How does a binder grip a surface that mixes aromatic rings with charged groups? Rings favor burial, while charges are costly to take out of water unless they meet a partner. A site on an AraC effector-binding domain-containing protein from Bacillaceae poses this problem for a nanobody.

Target sequence: MSNGKLTISKPQIVELDEIKLAGRSCSTTMEQKDVKIPNMVEAFHVGDIQNISNRINAPSSYGMYIDPPNWDPDKDEFTWVAAVEVSSLEELPLGLEGKVIPAGRYASLRYNPVEHKELEPYSYLYRWIKESGYEQVGDFGFEYYEPFAGVNTEYTLYFPIK

Starting nanobody: DVQLVESGGGVVQPGGSLRLSCVASGYDLGGAIVGWYRQAPGKEREKVAHILYTDSTNYADSAKGRFTISRDESKNTVYLQMNSLRPEDTAAYYCRALSLYFPGDYWGQGTLVTVSS

The predicted pose of the binder on its target:
């Protein structure tokens, strides 16, 4: 397949420490997400990121979803966050928000949108978690970039589990 | 390339039944939100039903009790079973696959359902 290039990496179980994030969010419907999220993400990386003086671990960055309660995809918005790791949630730039990825156990999946384009990574990892005897928990998950380079960025997807 | 292909439309009498199929290529429907939509002549397109990747389902009021959406992951296919059909169900029916937190919003070409005496 490039036999190795056509095979997605096996998901892993990892323990993470708490991660403090500074970022910008947008709320969107499923109908509008493919326009609103990329536009916000691009604006964050072009503009906002320069104002985050306490960023650590550059050039890494994060994309994070937050599920609505009792989700109905035709009615409910969900939130996407573009963010970078910071040393402290004090003194955030105007218009940016603090978020915390809790310490705990996560399932992870390395995903390349160019090489693995026929596979939907969220459902793949979700099913793998269930088949492995774990349970996805929480109302969020996130993408980790090294660095973010647009829609074709290879990333690691994380879901909190128990 | 992602392609969704609907089939199973046709002409039936009121009270009849049809089963629509939506088969995907280039995309795994098992992870998508998959919906059936319809558009009657001169009307706006409206949702009929959807199924989430968790197999949770939702139906428009006009379809409840008569239509059933289901998934066969082994065939990468989603179905709409339509029972007790009425003339007002006459429309082009479209399959839509929508990725949850990943880019992707795909539509099929449609299949025509005509309910007439």
């Amino acid at each position: 397949m490039s036999n190795g290039k056509l095979t997605i990496s096996k998901p892993q179980i990892v323990e993470l420490d708490e991660i403090k994030l500074a970022g910008r969010s947008c709320s969107t419907t499923m109908e509008q997400k493919d326009v609103k999220i990329p536009n916000m993400v691009e604006a964050f990386h072009v503009g906002d990121i320069q104002n985050i003086s306490n960023r650590i671990n550059a050039p890494s960055s994060y994309g994070m979803y937050i599920d609505p309660p009792n989700w109905d995809p035709d009615k409910d918005e969900f939130t996407w966050v573009a963010a970078v790791e910071v040393s402290s949630l004090e003194e955030l730039p105007l218009g940016l928000e603090g978020k915390v990825i809790p310490a705990g156990r996560y399932a992870s999946l390395r995903y390349n949108p160019v090489e693995h384009k026929e596979l939907e990574p969220y459902s793949y990892l979700y099913r793998w978690i269930k088949e492995s005897g774990y349970e996805q928990v929480g109302d969020f998950g996130f993408e980790y970039y090294e660095p973010f380079a647009g829609v074709n960025t290879e990333y690691t997807l994380y879901f909190p589990i128990k | 390339d992602v392609q969704l292909v609907e089939s199973g439309g046709g002409v039936v009498q009121p009270g009849g039944s049809l089963r629509l199929s939506c088969v995907a290529s280039g995309y795994d429907l098992g992870g998508a939100i998959v919906g059936w939509y319809r558009q009657a002549p001169g009307k706006e397109r409206e949702k009929v039903a959807h199924i989430l990747y968790t197999d949770s389902t939702n139906y428009a009021d006009s379809a409840k009790g008569r239509f059933t959406i289901s998934r066969d992951e082994s065939k990468n296919t989603v179905y709409l079973q339509m029972n007790s059909l009425r003339p007002e169900d006459t429309a082009a029916y479209y399959c839509r696959a929508l990725s949850l937190y990943f880019p992707g919003d795909y539509w099929g070409q449609g299949t025509l359902v005509t309910v007439s005496s």

Every structure and outcome here is a computational prediction, with no experiment behind it. Residues are numbered sequentially along each chain, not by an antibody scheme. Each round makes replacements in the running best, initially the starting nanobody.

Problem: The starting nanobody has no reliable pose, so its contacts are unknown. What does Y27D, trading a CDR1 ring for an acid, do?

Solution: It ranks about level, and the pose stays uncertain. The start remains the running best.

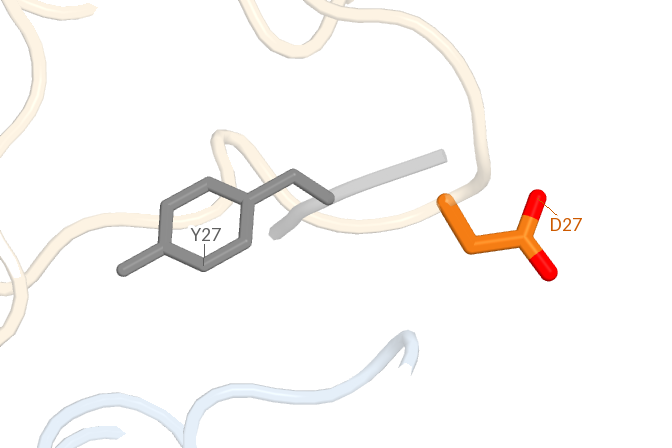
Y27D, with the old binder overlaid on the new pose, the old side chain gray and the new orange; target residues, blue in other close-ups, are too distant to draw. Each close-up shows one of several predicted models, with close polar atoms joined by dashes; the text follows the consensus of the predictions, so the two can differ.

Problem: How does T54M+L100V fare, lengthening a CDR2 side chain and shortening one in CDR3?

Solution: The ranking hardly moves, and neither is kept. V100 rests against target M30, W71 and F78, with a backbone hydrogen bond to K33, while M54 grazes target Q136 and G138. These contacts bring no evident advantage.

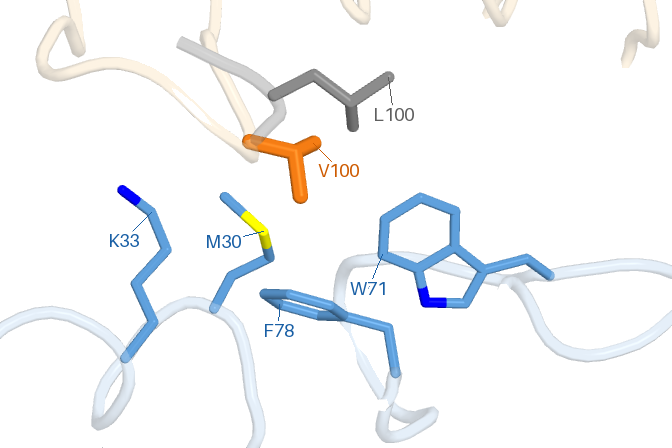
L100V beside target M30, K33, W71 and F78.

Problem: What if L100F puts an aromatic ring at that CDR3 position?

Solution: It ranks lower and is dropped. No dependable pose emerges to explain why.

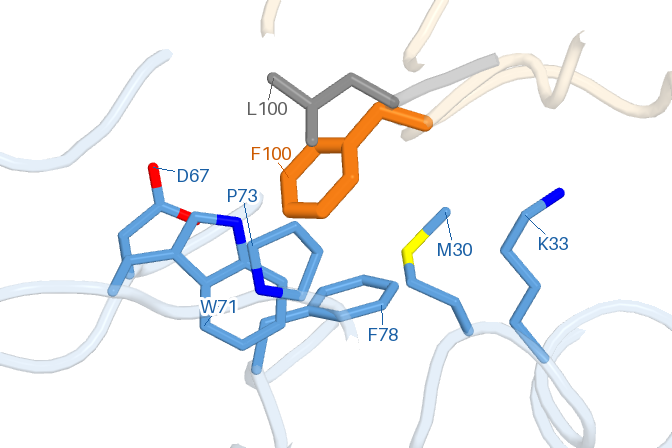
L100F with target M30, K33, D67, W71, P73 and F78.

Problem: What follows when T54N gives CDR2 an amide?

Solution: Predicted binding is about the same, so T54 stays. N54 lies against target Y126, without apparent benefit.

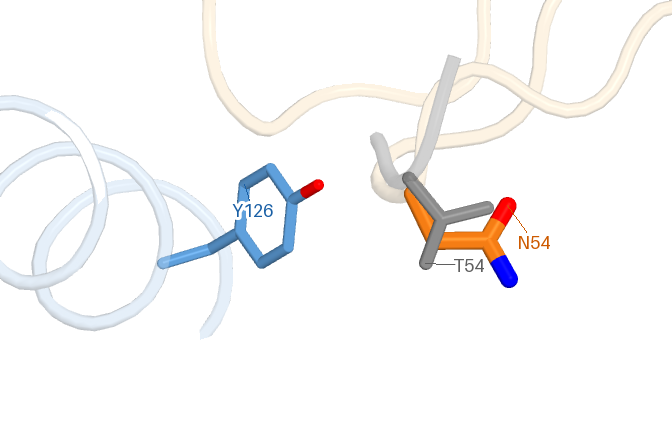
T54N near target Y126, with the old binder overlaid on the new pose.

Problem: D28Q+F102Y removes a CDR1 charge and adds a CDR3 hydroxyl. How does it rank?

Solution: It roughly ties with the start and is set aside, its placement still unresolved.

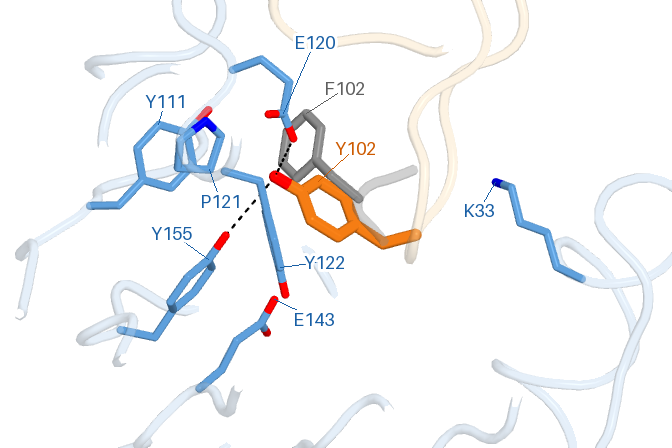
F102Y amid target residues including K33, Y111, E120 and P121.

Problem: What happens when L52T+T54G trims two CDR2 side chains?

Solution: The pair is inferior by the score and is discarded. Without a trustworthy pose, the cause remains open.

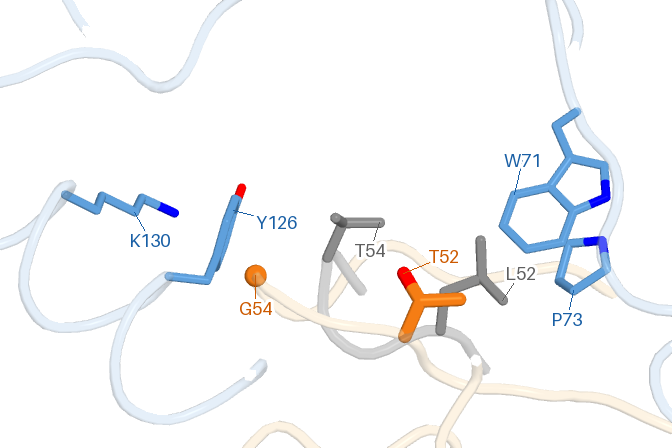
L52T+T54G with target W71, P73, Y126 and K130.

Problem: R96N removes a positive charge at the base of CDR3. What is the effect?

Solution: It is predicted to weaken binding, so R96 stays. No reliable contacts are available to interpret.

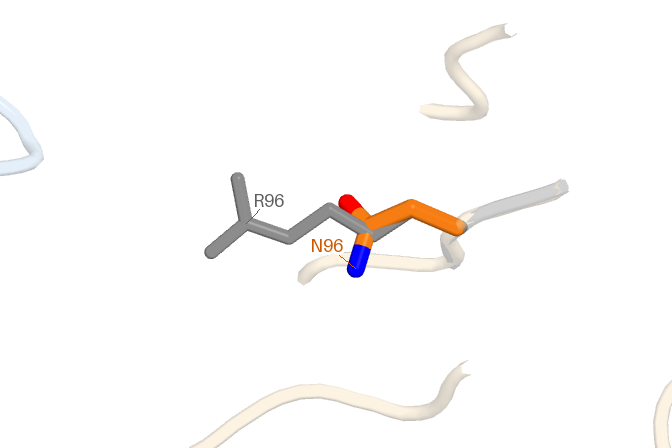
R96N, with the old binder overlaid on the new pose and no target residue near enough to draw.

Problem: L98R exchanges a hydrophobic CDR3 side chain for a positive one. How does it compare?

Solution: It ranks higher and becomes the running best. R98 forms salt bridges with target E31 and D74, suggesting that charge pairing helps settle the nanobody on the site.

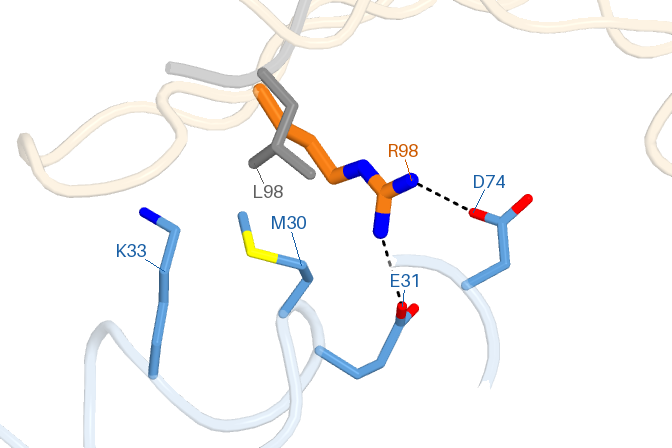
L98R with target M30, E31, K33 and D74.

Problem: In CDR1, G31 makes a backbone hydrogen bond to target S123. What does G31S do?

Solution: The variant is predicted to bind worse and is dropped. S31 touches S123 but lacks the bond, possibly a poor exchange in this pose.

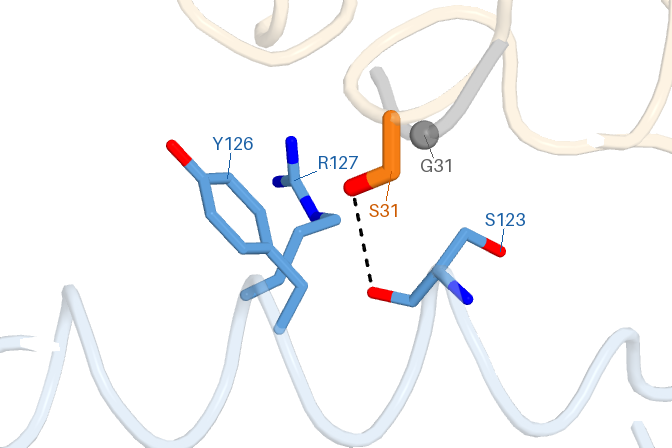
G31S near target S123, Y126 and R127, with the old binder overlaid on the new pose.

Problem: L100 in CDR3 leans on target W71. How does the polar replacement L100Q fare?

Solution: It ranks far higher and joins L98R in the running best. Q100 fits against target M30, W71 and F78 and hydrogen-bonds to D67. Glutamine probably suits this spot by combining packing with a polar tip for the acid. Elsewhere, binder I33, Y37 and K47 gain contacts with target W71, D74 and D72, respectively, while binder H50 loses its bond to D74 and binder Y101 leaves W71.

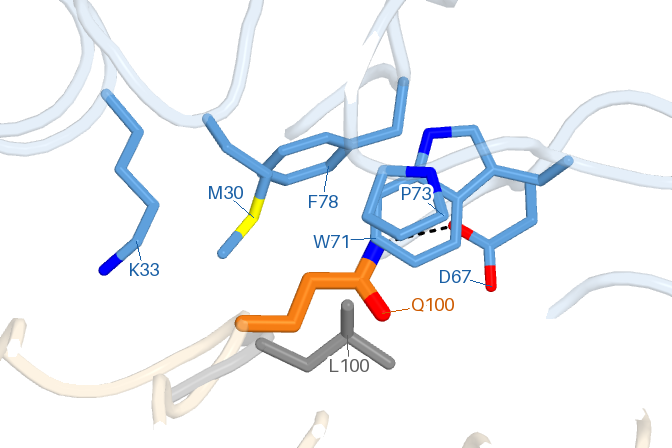
L100Q with target M30, K33, D67, W71, P73 and F78.

Problem: L52 in CDR2 sits against target W71 and P73. What comes of L52N, similar in size but polar?

Solution: It is predicted to weaken binding greatly, so L52 stays. N52 makes no consistent target contact, suggesting that these rings need a nonpolar neighbor.

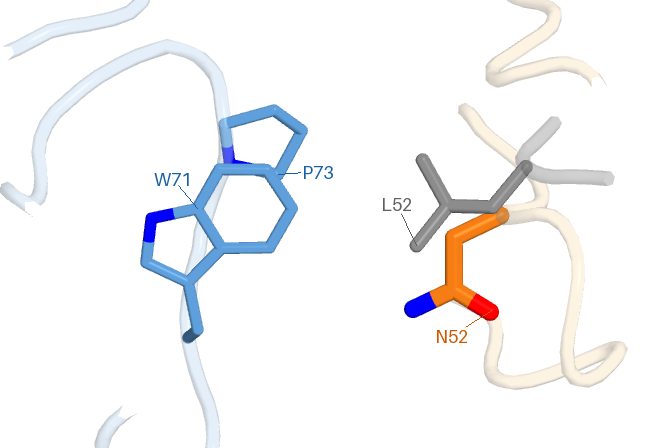
L52N beside target W71 and P73.

Problem: F102 in CDR3 contacts target Y111 and P121, and its backbone hydrogen-bonds to K33. What if F102G removes the side chain?

Solution: The rank is essentially unchanged, and the running best stands. G102 retains the backbone bond, which may matter more than the ring.

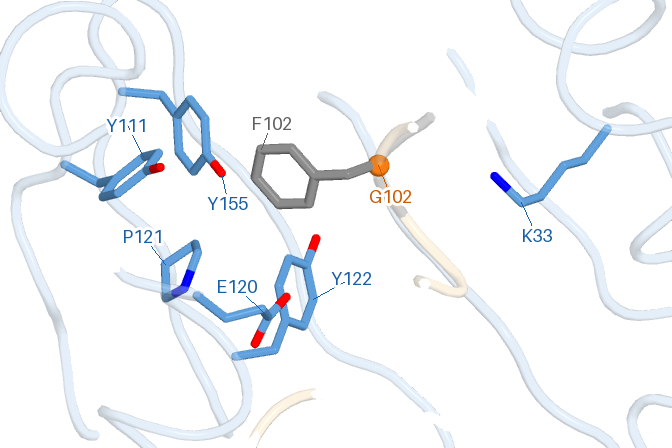
F102G amid target residues including K33, Y111 and P121.

Problem: Binder R96 now forms a salt bridge with target D74. How does R96K, with the same charge, compare?

Solution: It is inferior by the score and is not kept. K96 has no stable target contact. Binder Y37 loses its bond to target D74, and binder K47 and H50 lose interactions with target D72, although binder Y27 gains target E120. Arginine's reach and forked tip may hold this network together.

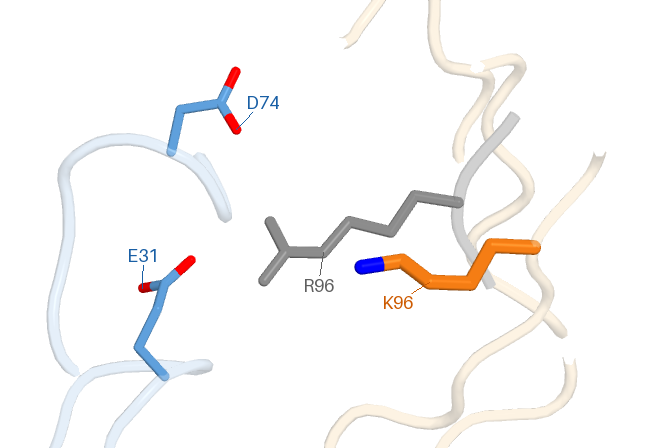
R96K with target E31 and D74.

Problem: Binder Q100 touches target M30, W71 and F78 and bonds to D67. What does Q100N, one methylene shorter, do?

Solution: It ranks far lower and is rejected. N100 only brushes target M30, K33 and F78, apparently too short to reach D67. Binder L52 also leaves target W71, and binder S99 loses its backbone bond to K33.

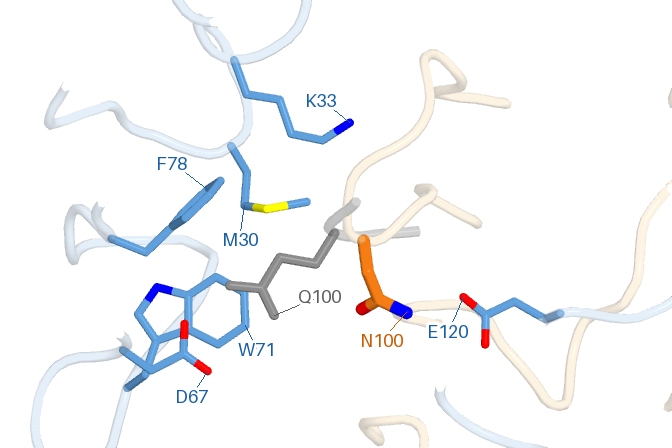
Q100N amid target residues including M30, K33, D67 and F78.

Problem: Binder G31 now skims target E120 and S123. Y101 in CDR3 lies among target Y65, F78, W80 and Y122 and hydrogen-bonds to D67. How does G31S+Y101F fare?

Solution: The pair is far superior by the score, and both enter the running best. S31 meets target E120, while F101 retains Y65, W80 and Y122. Binder T54 gains a backbone bond to target Y126, while binder L52 and F102 lose target W71 and Y111, respectively.

The aromatic cluster may prefer a ring without a hydroxyl, since binder Q100 already partners D67. Still, G31S alone ranks lower only in an earlier background with different contacts, so neither replacement can take sole credit here.

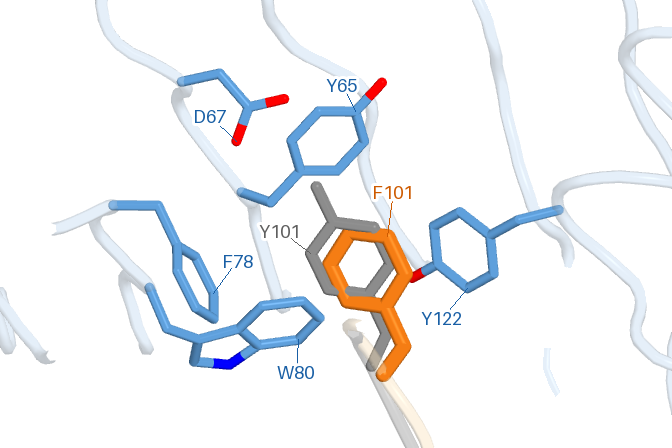
Y101F with target Y65, D67, F78, W80 and Y122.

Problem: Binder Q100 still contacts target M30, W71 and F78, and bonds to D67 and, through its backbone, K33. What about Q100M, similarly long but nonpolar?

Solution: It is predicted to bind far worse, so Q100 stays. M100 preserves the packing and the K33 bond but loses the D67 bond, the likeliest cause. Binder T54 also loses its bond to target Y126, and new contacts from binder L52 and R98 to target W71 and P73 do not compensate.

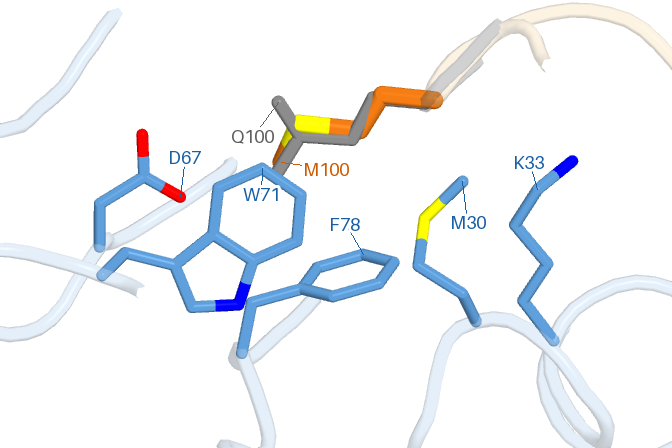
Q100M with target M30, K33, D67, W71 and F78.

Problem: Y53 in CDR2 rests on target Y122, S123 and Y126. What does Y53R bring?

Solution: This round is about even, and Y53 is retained. R53 hydrogen-bonds to target Y65 and touches Y122. Binder S31, D55 and E73 gain interactions with target S123, K130 and R127, respectively, while binder H50 leaves target P73. The gains may simply offset the lost packing.

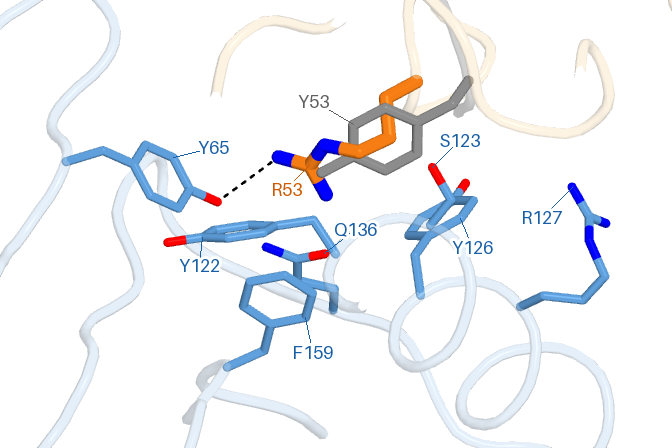
Y53R amid target residues including Y65, Y122, S123 and Y126.

Problem: G30 in CDR1 lightly contacts target S123 and R127, and binder F101 sits among target Y65, W80 and Y122. How does G30T+F101T rank?

Solution: It ranks far lower and is discarded. T30 makes a backbone bond to target R127. T101 instead touches target E120 and P121, bonding to E120, and binder F102 gains target L119. Binder Q100 loses target D67 and F78, and binder R98 loses target M30. Vacating the aromatic cluster plausibly unsettles CDR3, though the two replacements are not separated.

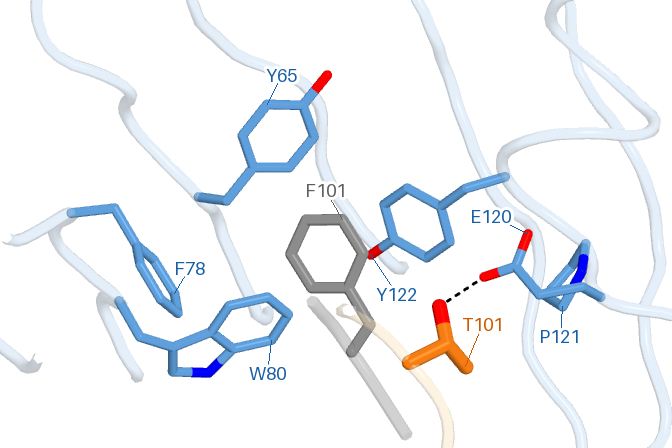
F101T with target Y65, F78, W80, E120, P121 and Y122.

The overall best is G31S+L98R+L100Q+Y101F, which ranks far higher than the start and has a confidently predicted interface.

Final nanobody: DVQLVESGGGVVQPGGSLRLSCVASGYDLGSAIVGWYRQAPGKEREKVAHILYTDSTNYADSAKGRFTISRDESKNTVYLQMNSLRPEDTAAYYCRARSQFFPGDYWGQGTLVTVSS

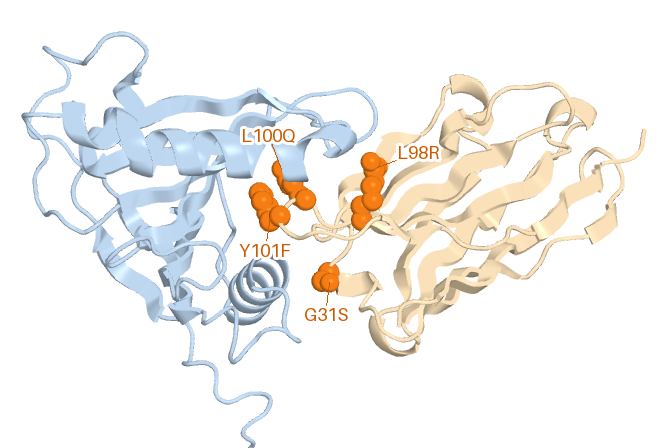
The final complex, with the target pale blue, the binder pale orange and side chains that differ from the start as orange spheres.

The predictions favor a binder whose CDR3 answers both the rings and the acids. Position 100 does best with glutamine, long enough to lie along target M30, W71 and F78 and able to bond to D67. Position 101 favors a ring against target Y65, W80 and Y122, with phenylalanine ranking best in company with binder S31. Arginines at 96 and 98 pair with target D74, supported by framework Y37 and K47. In CDR2, position 52 favors a hydrophobic side chain beside target P73, while Y53 and T54 meet target Y126.

Binder positions 53 and 102 appear more tolerant. The predictions argue against shortening Q100 or removing its amide, making L52 polar, substituting even lysine for R96, and probably giving up the ring at 101.